Target, CTP synthetase: MKAIVVGPDRGIVDALESEGVEVISIEGVASGERLEDAGVADADLLVITDAAEATAIPVAREQNADLKTVAYTPDSMPEFVKGVLDLAVDPALLGPETVAEELVEPDS

Starting binder, an antibody Fv: VH: QVQLVQSGAEVKKPGSSVKVSCKASGYTFEERYISWVRQAPGQGLEWMGRILAKFDIINYAQKFQGRVTITADKSTSTAYMELSSLRSEDTAVYYCARVHSLSFRGPFILYWGQGTTVTVSS VL: QSVLTQPPSASGTPGQRVTISCSGSSSNIGANGVNWYQQLPGTAPKLLIYDDNERRRGVPDRFSGSKSGTSASLAISGLQSEDEADYYCAAWDGSSYSTVFGGGIKLTVL

Structure prediction before any mutation:
């Protein structure tokens, strides 16, 4: 399983790696070129930890229609991701270990 | 590794109550739903209710509302289901089950306990 | 009684393909993923398929799921004697706020 993580480390990178997930982190703006270079075409997950990077979601989904898209941020996601964001999780409700486990469980 | 270990078989009289325990391990207990499902002899699966221990969120199937009580003890990672005013038709195997709930596709049961046989006879 | 409708039984011979159906409504199968459970005699159910067509890790490729509208199917190709079991469809139902099951189908391998 391969994941791309965009935004600040909320503990989700270490949690995903502990589940055996290969994680590619993008720092700064996640342009379509940077998503492509991170291997989004072959990724299973995209995790956005910063609502300011929400545009990465529709861009990544255009490059990989099967990509599962996850927001892991306390902030509300903008309206334009509605329909392409599969899961939104508030870090105050679920810790990164639980979220990482749930994201991989059916394949474990 | 996720495990759900249930209490042993029970024989009960009509009108009494039974309380089944389900000890969970291998995950953060309070952050996941536990559902209870029963199966009468030769019959199908019947959902009874669920609990999320972190926030004490509990849902019951309408059929069991008023007779079933689902609780959890976070300190022992144990969920409980108590069914009162037992009748012979409550004779069944009772399962606890851990739910996978982080999906827009809706939750589904991923791990099952071994089951607890409850026999209600006079 | 079961909320989802399944035929009570099905049968096939080794090597054949069998299809097991499940029918629901817009509040369950129409809105949410369909999950399939196998139950061998005297054992707890085991998840085979989740989210309509995703195979749980370790489930053989000969098991596959599909959905159209409010109906779903489990297909078993290359039927084997160990596939003789009860099979349940399930889904979350948003109107009753509960998991709903099919009545189960007994598959016999002749």
């Amino acid at each position: 399983m391969k994941a791309i993580v965009v935004g600040p480390d909320r503990g989700i990178v270490d949690a995903l790696e502990s589940e055996g997930v290969e994680v590619i982190s993008i720092e700064g703006v996640a342009s379509g070129e940077r998503l492509e270079d991170a291997g989004v075409a072959d990724a299973d997950l995209l995790v956005i930890t910063d609502a300011a990077e929400a545009t990465a979601i529709p861009v990544a989904r255009e490059q990989n229609a099967d990509l599962k898209t996850v927001a892991y941020t306390p902030d509300s996601m903008p309206e334009f991701v509605k329909g392409v964001l599969d899961l939104a999780v508030d870090p105050a409700l679920l810790g990164p270990e639980t979220v990482a486990e749930e994201l991989v469980e059916p394949d474990s | 590794q996720v495990q759900l270990v249930q209490s042993g078989a029970e024989v009960k009289k009509p009108g009494s109550s039974v309380k089944v325990s389900c000890k969970a391990s291998g995950y953060t207990f309070e952050e996941r739903y536990i559902s209870w499902v029963r199966q009468a002899p030769g019959q199908g699966l019947e959902w009874m209710g669920r609990i999320l221990a972190k926030f004490d969120i509990i849902n019951y199937a309408q059929k069991f509302q008023g007779r079933v009580t689902i609780t959890a003890d976070k300190s022992t990672s144990t969920a409980y289901m108590e069914l009162s005013s037992l009748r012979s038709e409550d004779t069944a195997v009772y399962y606890c089950a851990r739910v996978h709930s982080l999906s827009f596709r809706g939750p589904f049961i991923l791990y099952w306990g071994q089951g607890t046989t409850v026999t209600v006879s006079s | 009684q079961s909320v989802l409708t399944q035929p009570p039984s099905a049968s096939g011979t080794p090597g054949q393909r069998v299809t097991i159906s499940c029918s629901g409504s817009s509040s369950n199968i129409g809105a949410n993923g369909v999950n399939w459970y196998q139950q061998l005699p005297g054992t707890a159910p085991k998840l085979l398929i989740y989210d309509d067509n995703e195979r749980r890790r370790g489930v053989p490729d000969r098991f596959s799921g599909s959905k159209s509208g409010t109906s779903a199917s489990l297909a078993i190709s290359g039927l084997q004697s160990e596939d003789e079991a009860d099979y349940y469809c399930a889904a979350w139902d948003g109107s009753s706020y509960s998991t709903v099951f099919g009545g189960g189908i007994k598959l016999t391998v002749l």

The site ran from target D86 to S108, with a hydrophobic patch (L87, V89, L93, L94, V99) beside an acidic helical stretch (E101, E102, E105, D107). All structures and binding effects described here were computed rather than measured. Binder residues are marked heavy or light and numbered sequentially along each chain. Each mutant was compared with the parent sequence, the best design at that point.

## Mutant 1: light R57E

According to the prediction, light R57E bound worse than the parent sequence. This CDR-L2 arginine had rested against target D107 and S108, with a backbone hydrogen bond to P106. The glutamate could not be placed reliably, but an acid beside target D107 was probably repelled.

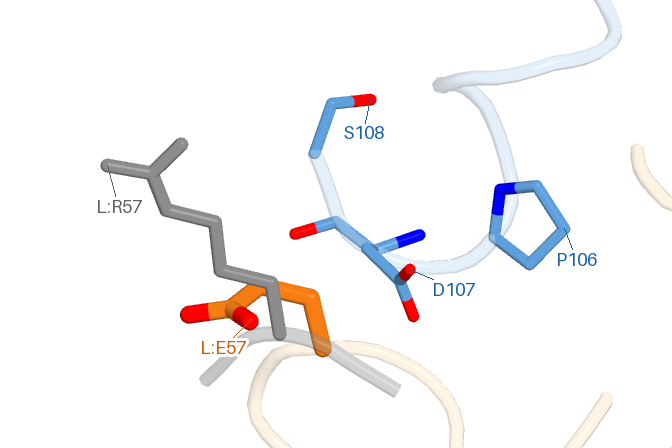
Light R57E near target P106, D107 and S108, with the old side chain gray, the new one orange and target residues blue. Throughout, dashed lines are the polar contacts of just the one model drawn; the description keeps to bonds found in a majority of the models.

## Mutant 2: heavy L102Y

The binder was modified by heavy L102Y, and its predicted affinity fell. The CDR-H3 leucine had nestled among target L87, V89, L94, V99 and E102, its backbone hydrogen-bonded to E102. The tyrosine's position was uncertain, and it may have been too bulky for this mostly hydrophobic spot.

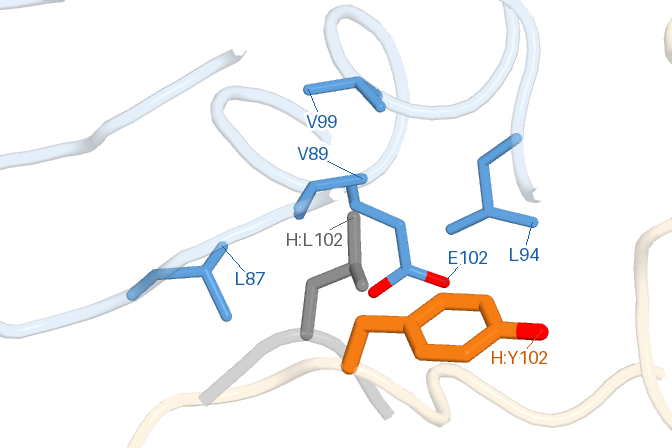
Heavy L102Y with target L87, V89, L94, V99 and E102.

## Mutant 3: heavy L110R

For heavy L110R, the computed verdict was detrimental. The CDR-H3 leucine had lain against target E105. Arginine might have paired with that acid, but it took no well-defined position, suggesting that packing was lost without a dependable salt bridge in return.

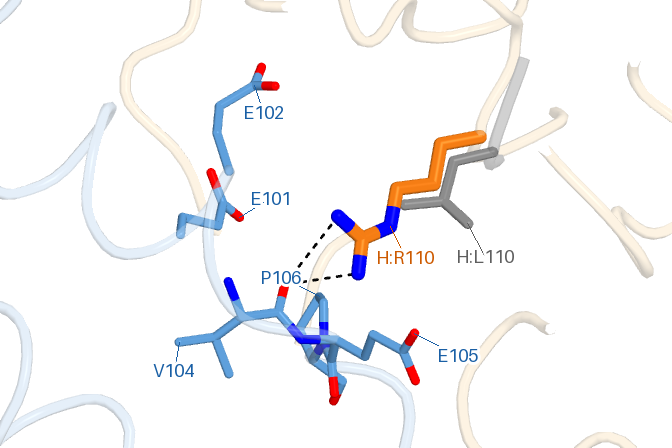
Heavy L110R with target E101, E102, V104, E105 and P106.

## Mutant 4: light Y50A

With light Y50A in place, the binder was predicted to underperform the parent sequence. This framework tyrosine had covered target P106 and hydrogen-bonded to D107. The alanine's contacts were unresolved, though a methyl group could hardly have done either job.

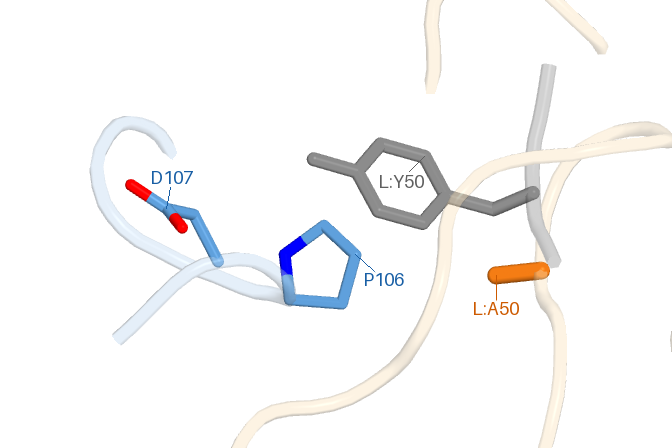
Light Y50A with target P106 and D107.

## Mutant 5: light R56W

In the prediction, light R56W bound about as well as the parent sequence and was not kept. The CDR-L2 arginine had only grazed target P106, and the tryptophan found no clear placement. There was apparently little contact to lose.

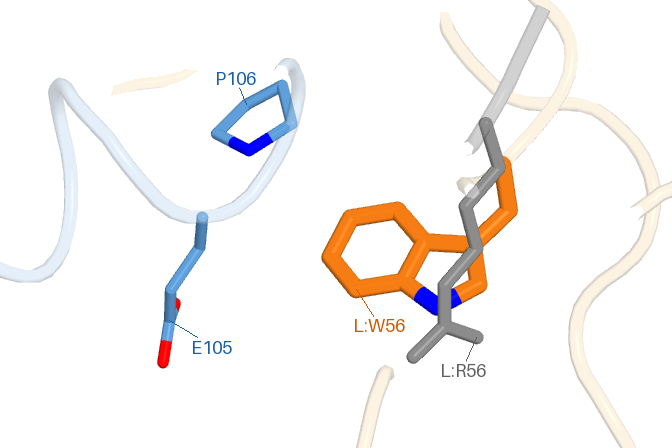
Light R56W with target E105 and P106.

## Mutant 6: heavy T28Q

The edit was heavy T28Q, and predicted affinity held steady, so threonine stayed. This CDR-H1 residue had made only marginal contact with target T98. The longer glutamine was not modelled with confidence and gave no sign of a useful new interaction.

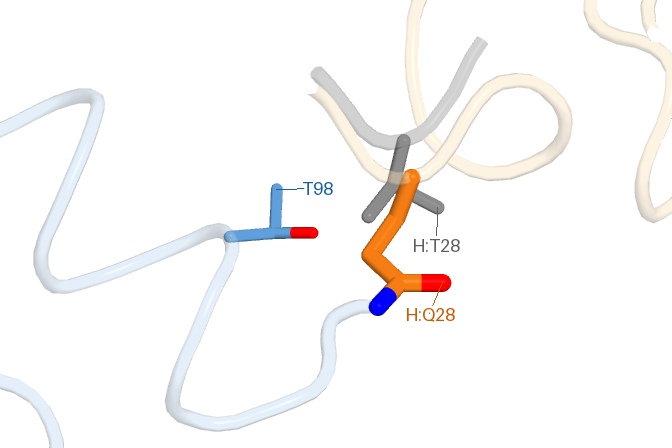
Heavy T28Q with target T98.

## Mutant 7: heavy F104P

Heavy F104P was computed to be beneficial and was carried forward. The CDR-H3 phenylalanine had contacted target D86 and L87, whereas proline kept only L87. Heavy H100 also lost its hydrogen bond to the target E102 backbone. These losses did not explain the gain, though proline may have favored a suitable loop shape.

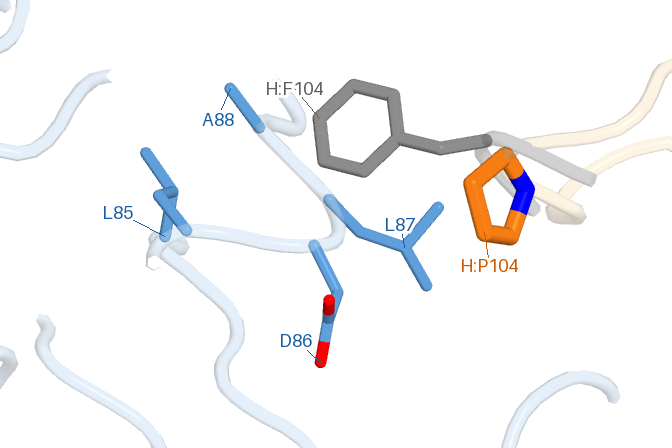
Heavy F104P with target L85, D86, L87 and A88.

## Mutant 8: heavy R32Y

With heavy R32Y, the binder was expected to outbind the parent sequence, and the edit was kept. The CDR-H1 arginine had formed salt bridges with target E101, E102 and E105 and a hydrogen bond to the T98 backbone. Tyrosine gave these up but still lay against target T98 and E102, and it hydrogen-bonded to E101. Heavy R98 gained a salt bridge to target E101, perhaps offsetting the lost charge.

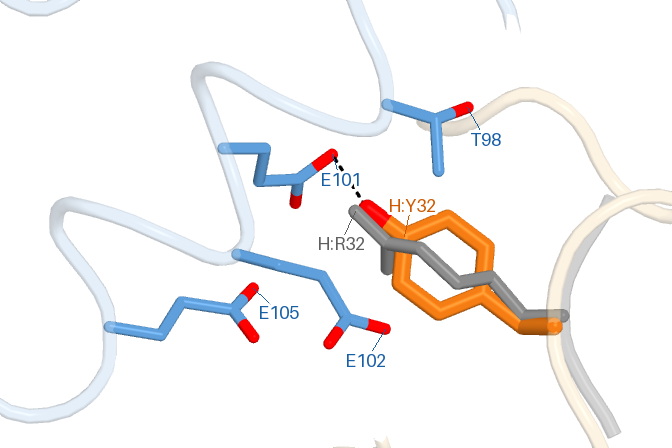
Heavy R32Y with target T98, E101, E102 and E105.

## Mutant 9: heavy Y27N

As modelled, heavy Y27N bound better than the parent sequence and replaced it. The CDR-H1 tyrosine had just brushed target E101, and asparagine made no lasting contact. However, heavy T28 gained a hydrogen bond to target T98, and heavy Y111 settled against target E105. The benefit was probably indirect, with the smaller residue letting nearby side chains shift.

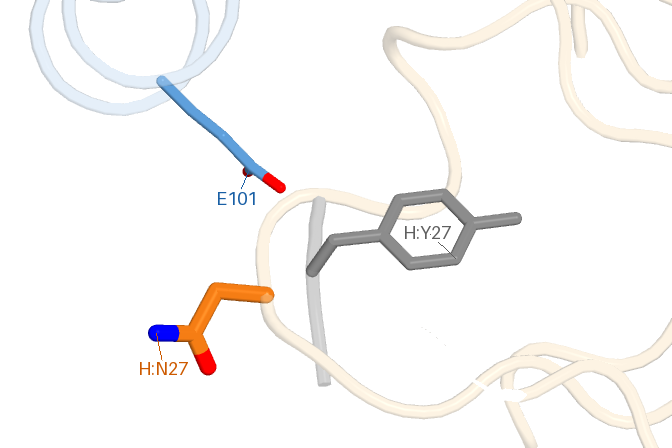
Heavy Y27N with target E101.

## Mutant 10: light R55D

Light R55D was introduced, and predicted affinity fell sharply. The CDR-L2 arginine had scarcely reached target P106, and aspartate held no consistent contact, so direct interactions did not account for so large a loss. Charge reversal near an acidic surface, or a disturbed loop, may have been responsible.

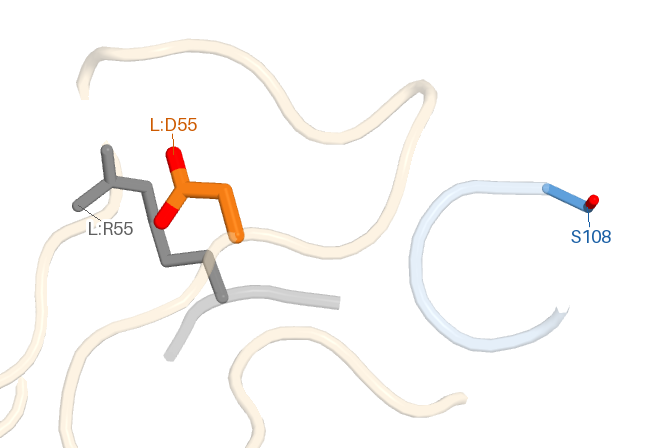
Light R55D with target S108.

## Mutant 11: heavy Y32R

For heavy Y32R, a reversion, the computed verdict was beneficial, and it entered the parent sequence. Arginine kept the packing against target T98 and E102 and replaced tyrosine's hydrogen bond with salt bridges to E101, E102 and E105. Heavy T28 now lay against target E97 and T98, and its hydrogen bond moved from T98 to E101. Heavy F108 lost contact with target P106.

Only heavy Y27N had been added since tyrosine was preferred here, so the better residue at heavy 32 apparently depended on heavy 27.

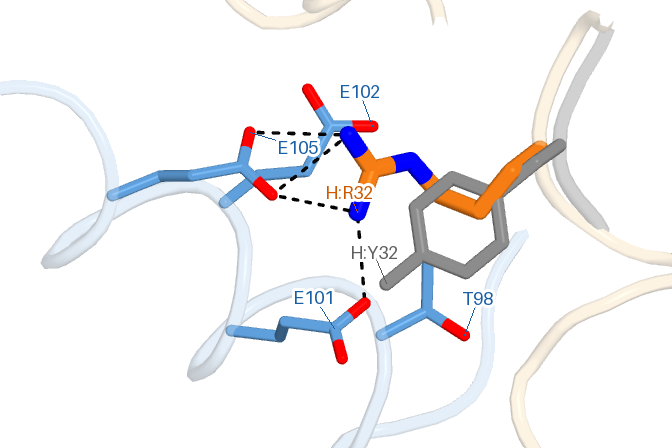
Heavy Y32R with target T98, E101, E102 and E105.

## Mutant 12: light Y50F

With light Y50F in place, the binder was predicted to roughly match the parent sequence, which was retained. By this stage the tyrosine no longer hydrogen-bonded to target D107, and either ring sat against P106. The hydroxyl therefore seemed dispensable in this background.

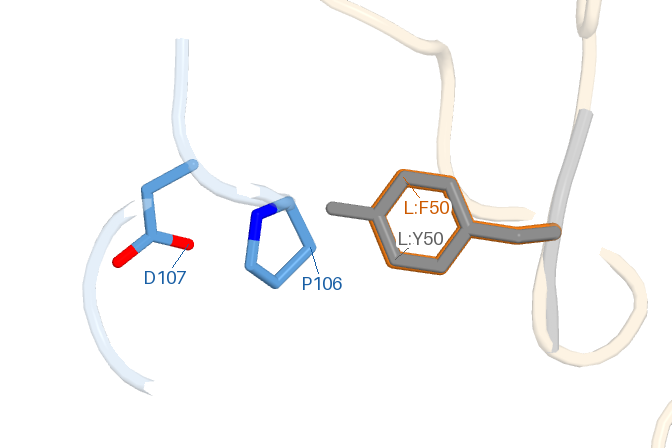
Light Y50F with target P106 and D107.

## Mutant 13: heavy T28I

The prediction had heavy T28I binding worse than the parent sequence. Threonine had fitted against target E97, T98 and E101, hydrogen-bonding to E101, while isoleucine only skimmed E97 and T98. Heavy R32 lost its packing and salt bridge with target E102, and heavy R98 its bridge to target E101, although light Y50 regained its bond to target D107. The small polar threonine had probably come to help seat CDR-H1 on the helix.

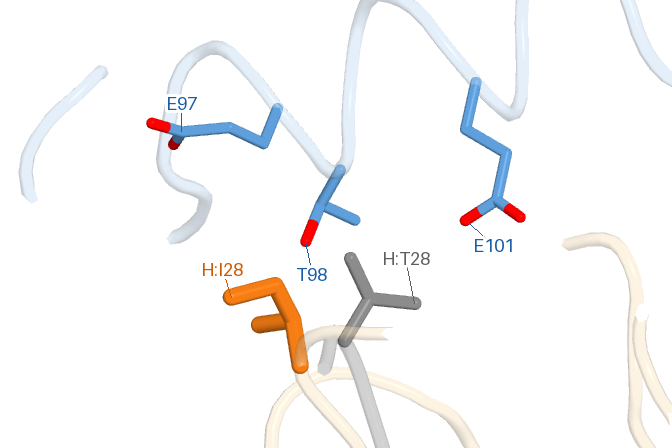
Heavy T28I with target E97, T98 and E101.

## Mutant 14: heavy P104S

The binder received heavy P104S, and its modelled affinity stayed about level, so proline remained. Proline had leaned on target L87, whereas serine made only glancing contact with D86 and L87. Close packing here appeared to matter little, and proline's rigidity did not seem essential either.

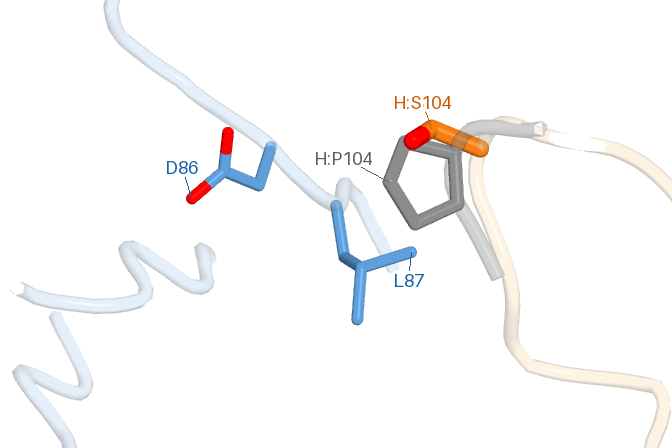
Heavy P104S with target D86 and L87.

## Mutant 15: light Y50D

Light Y50D was computed to be detrimental. The ring's contact with target P106 disappeared, aspartate found no stable partner, and light R57 came away from target D107. Together with the alanine and phenylalanine mutants, this suggested that the position needed a ring against the proline.

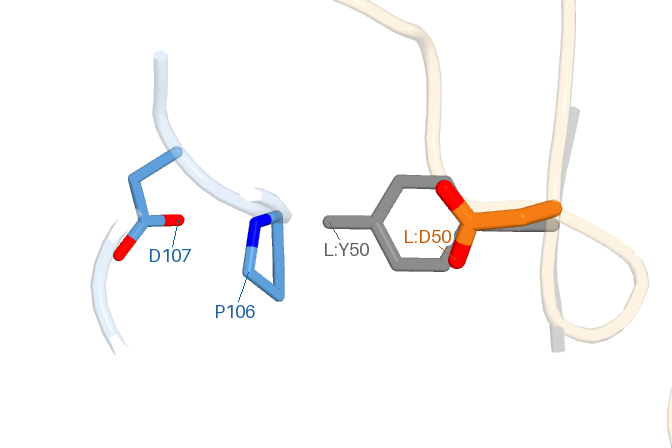
Light Y50D with target P106 and D107.

## Mutant 16: heavy P104D

Carrying heavy P104D, the binder was expected to bind much like the parent sequence, and the edit was not adopted. Proline's contact with target L87 gave way to a negative charge near target D86. Meanwhile, heavy L102 gained contact with target L87 and L103 and lost L94, which may have offset the repulsion. With proline, serine and aspartate all comparable, the earlier gain here may have come from removing phenylalanine.

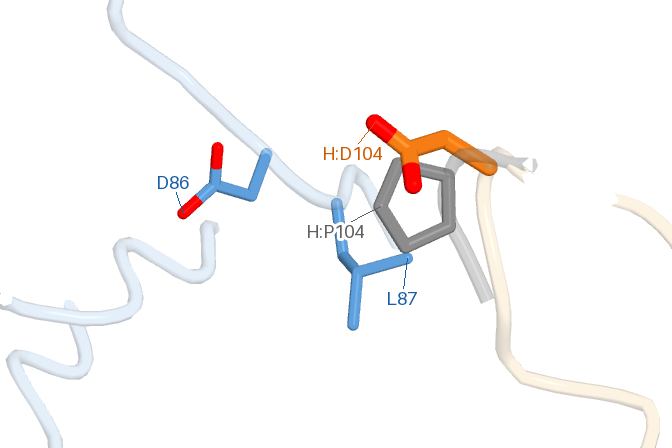
Heavy P104D with target D86 and L87.

## Best design and site preferences

The best design was mutant 11, which differed from the start by heavy Y27N/F104P and was predicted to bind far better, with a confidently modelled interface.

Final sequence: VH: QVQLVQSGAEVKKPGSSVKVSCKASGNTFEERYISWVRQAPGQGLEWMGRILAKFDIINYAQKFQGRVTITADKSTSTAYMELSSLRSEDTAVYYCARVHSLSPRGPFILYWGQGTTVTVSS VL: QSVLTQPPSASGTPGQRVTISCSGSSSNIGANGVNWYQQLPGTAPKLLIYDDNERRRGVPDRFSGSKSGTSASLAISGLQSEDEADYYCAAWDGSSYSTVFGGGIKLTVL

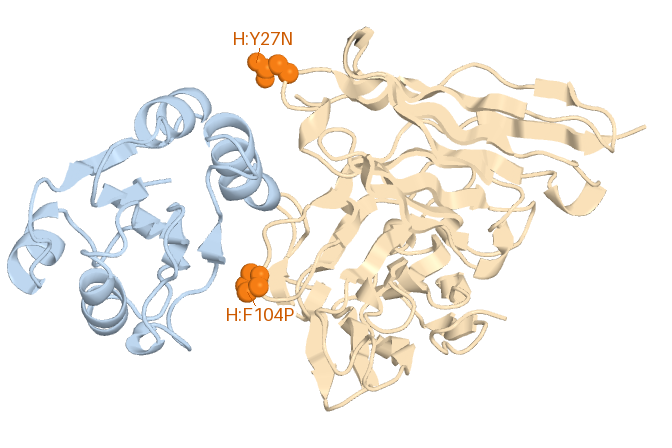
The final complex, with the target pale blue, the binder pale orange and the side chains that differ from the start as orange spheres.

On the target's hydrophobic patch, the predictions favored leucine over tyrosine at heavy 102. Heavy E31, K54 and F55 also contacted this region but were never varied. Along the acidic helix, they favored the salt bridges of heavy R32 and R98, a small hydrogen-bonding threonine at heavy 28, and heavy L110 and Y111 against target E105. The preferences at heavy 28 and 32 were seen only with asparagine at heavy 27. Near target P106 and D107, they favored an aromatic ring at light 50 and arginine at light 57, while heavy 104 accepted several small residues.

The predictions argued against acids at light 50, 57 and especially 55, the original aromatic residues at heavy 27 and 104, and isoleucine at heavy 28. They also disfavored arginine at heavy 110, so even on this acidic site, positive charge was favored only in particular places.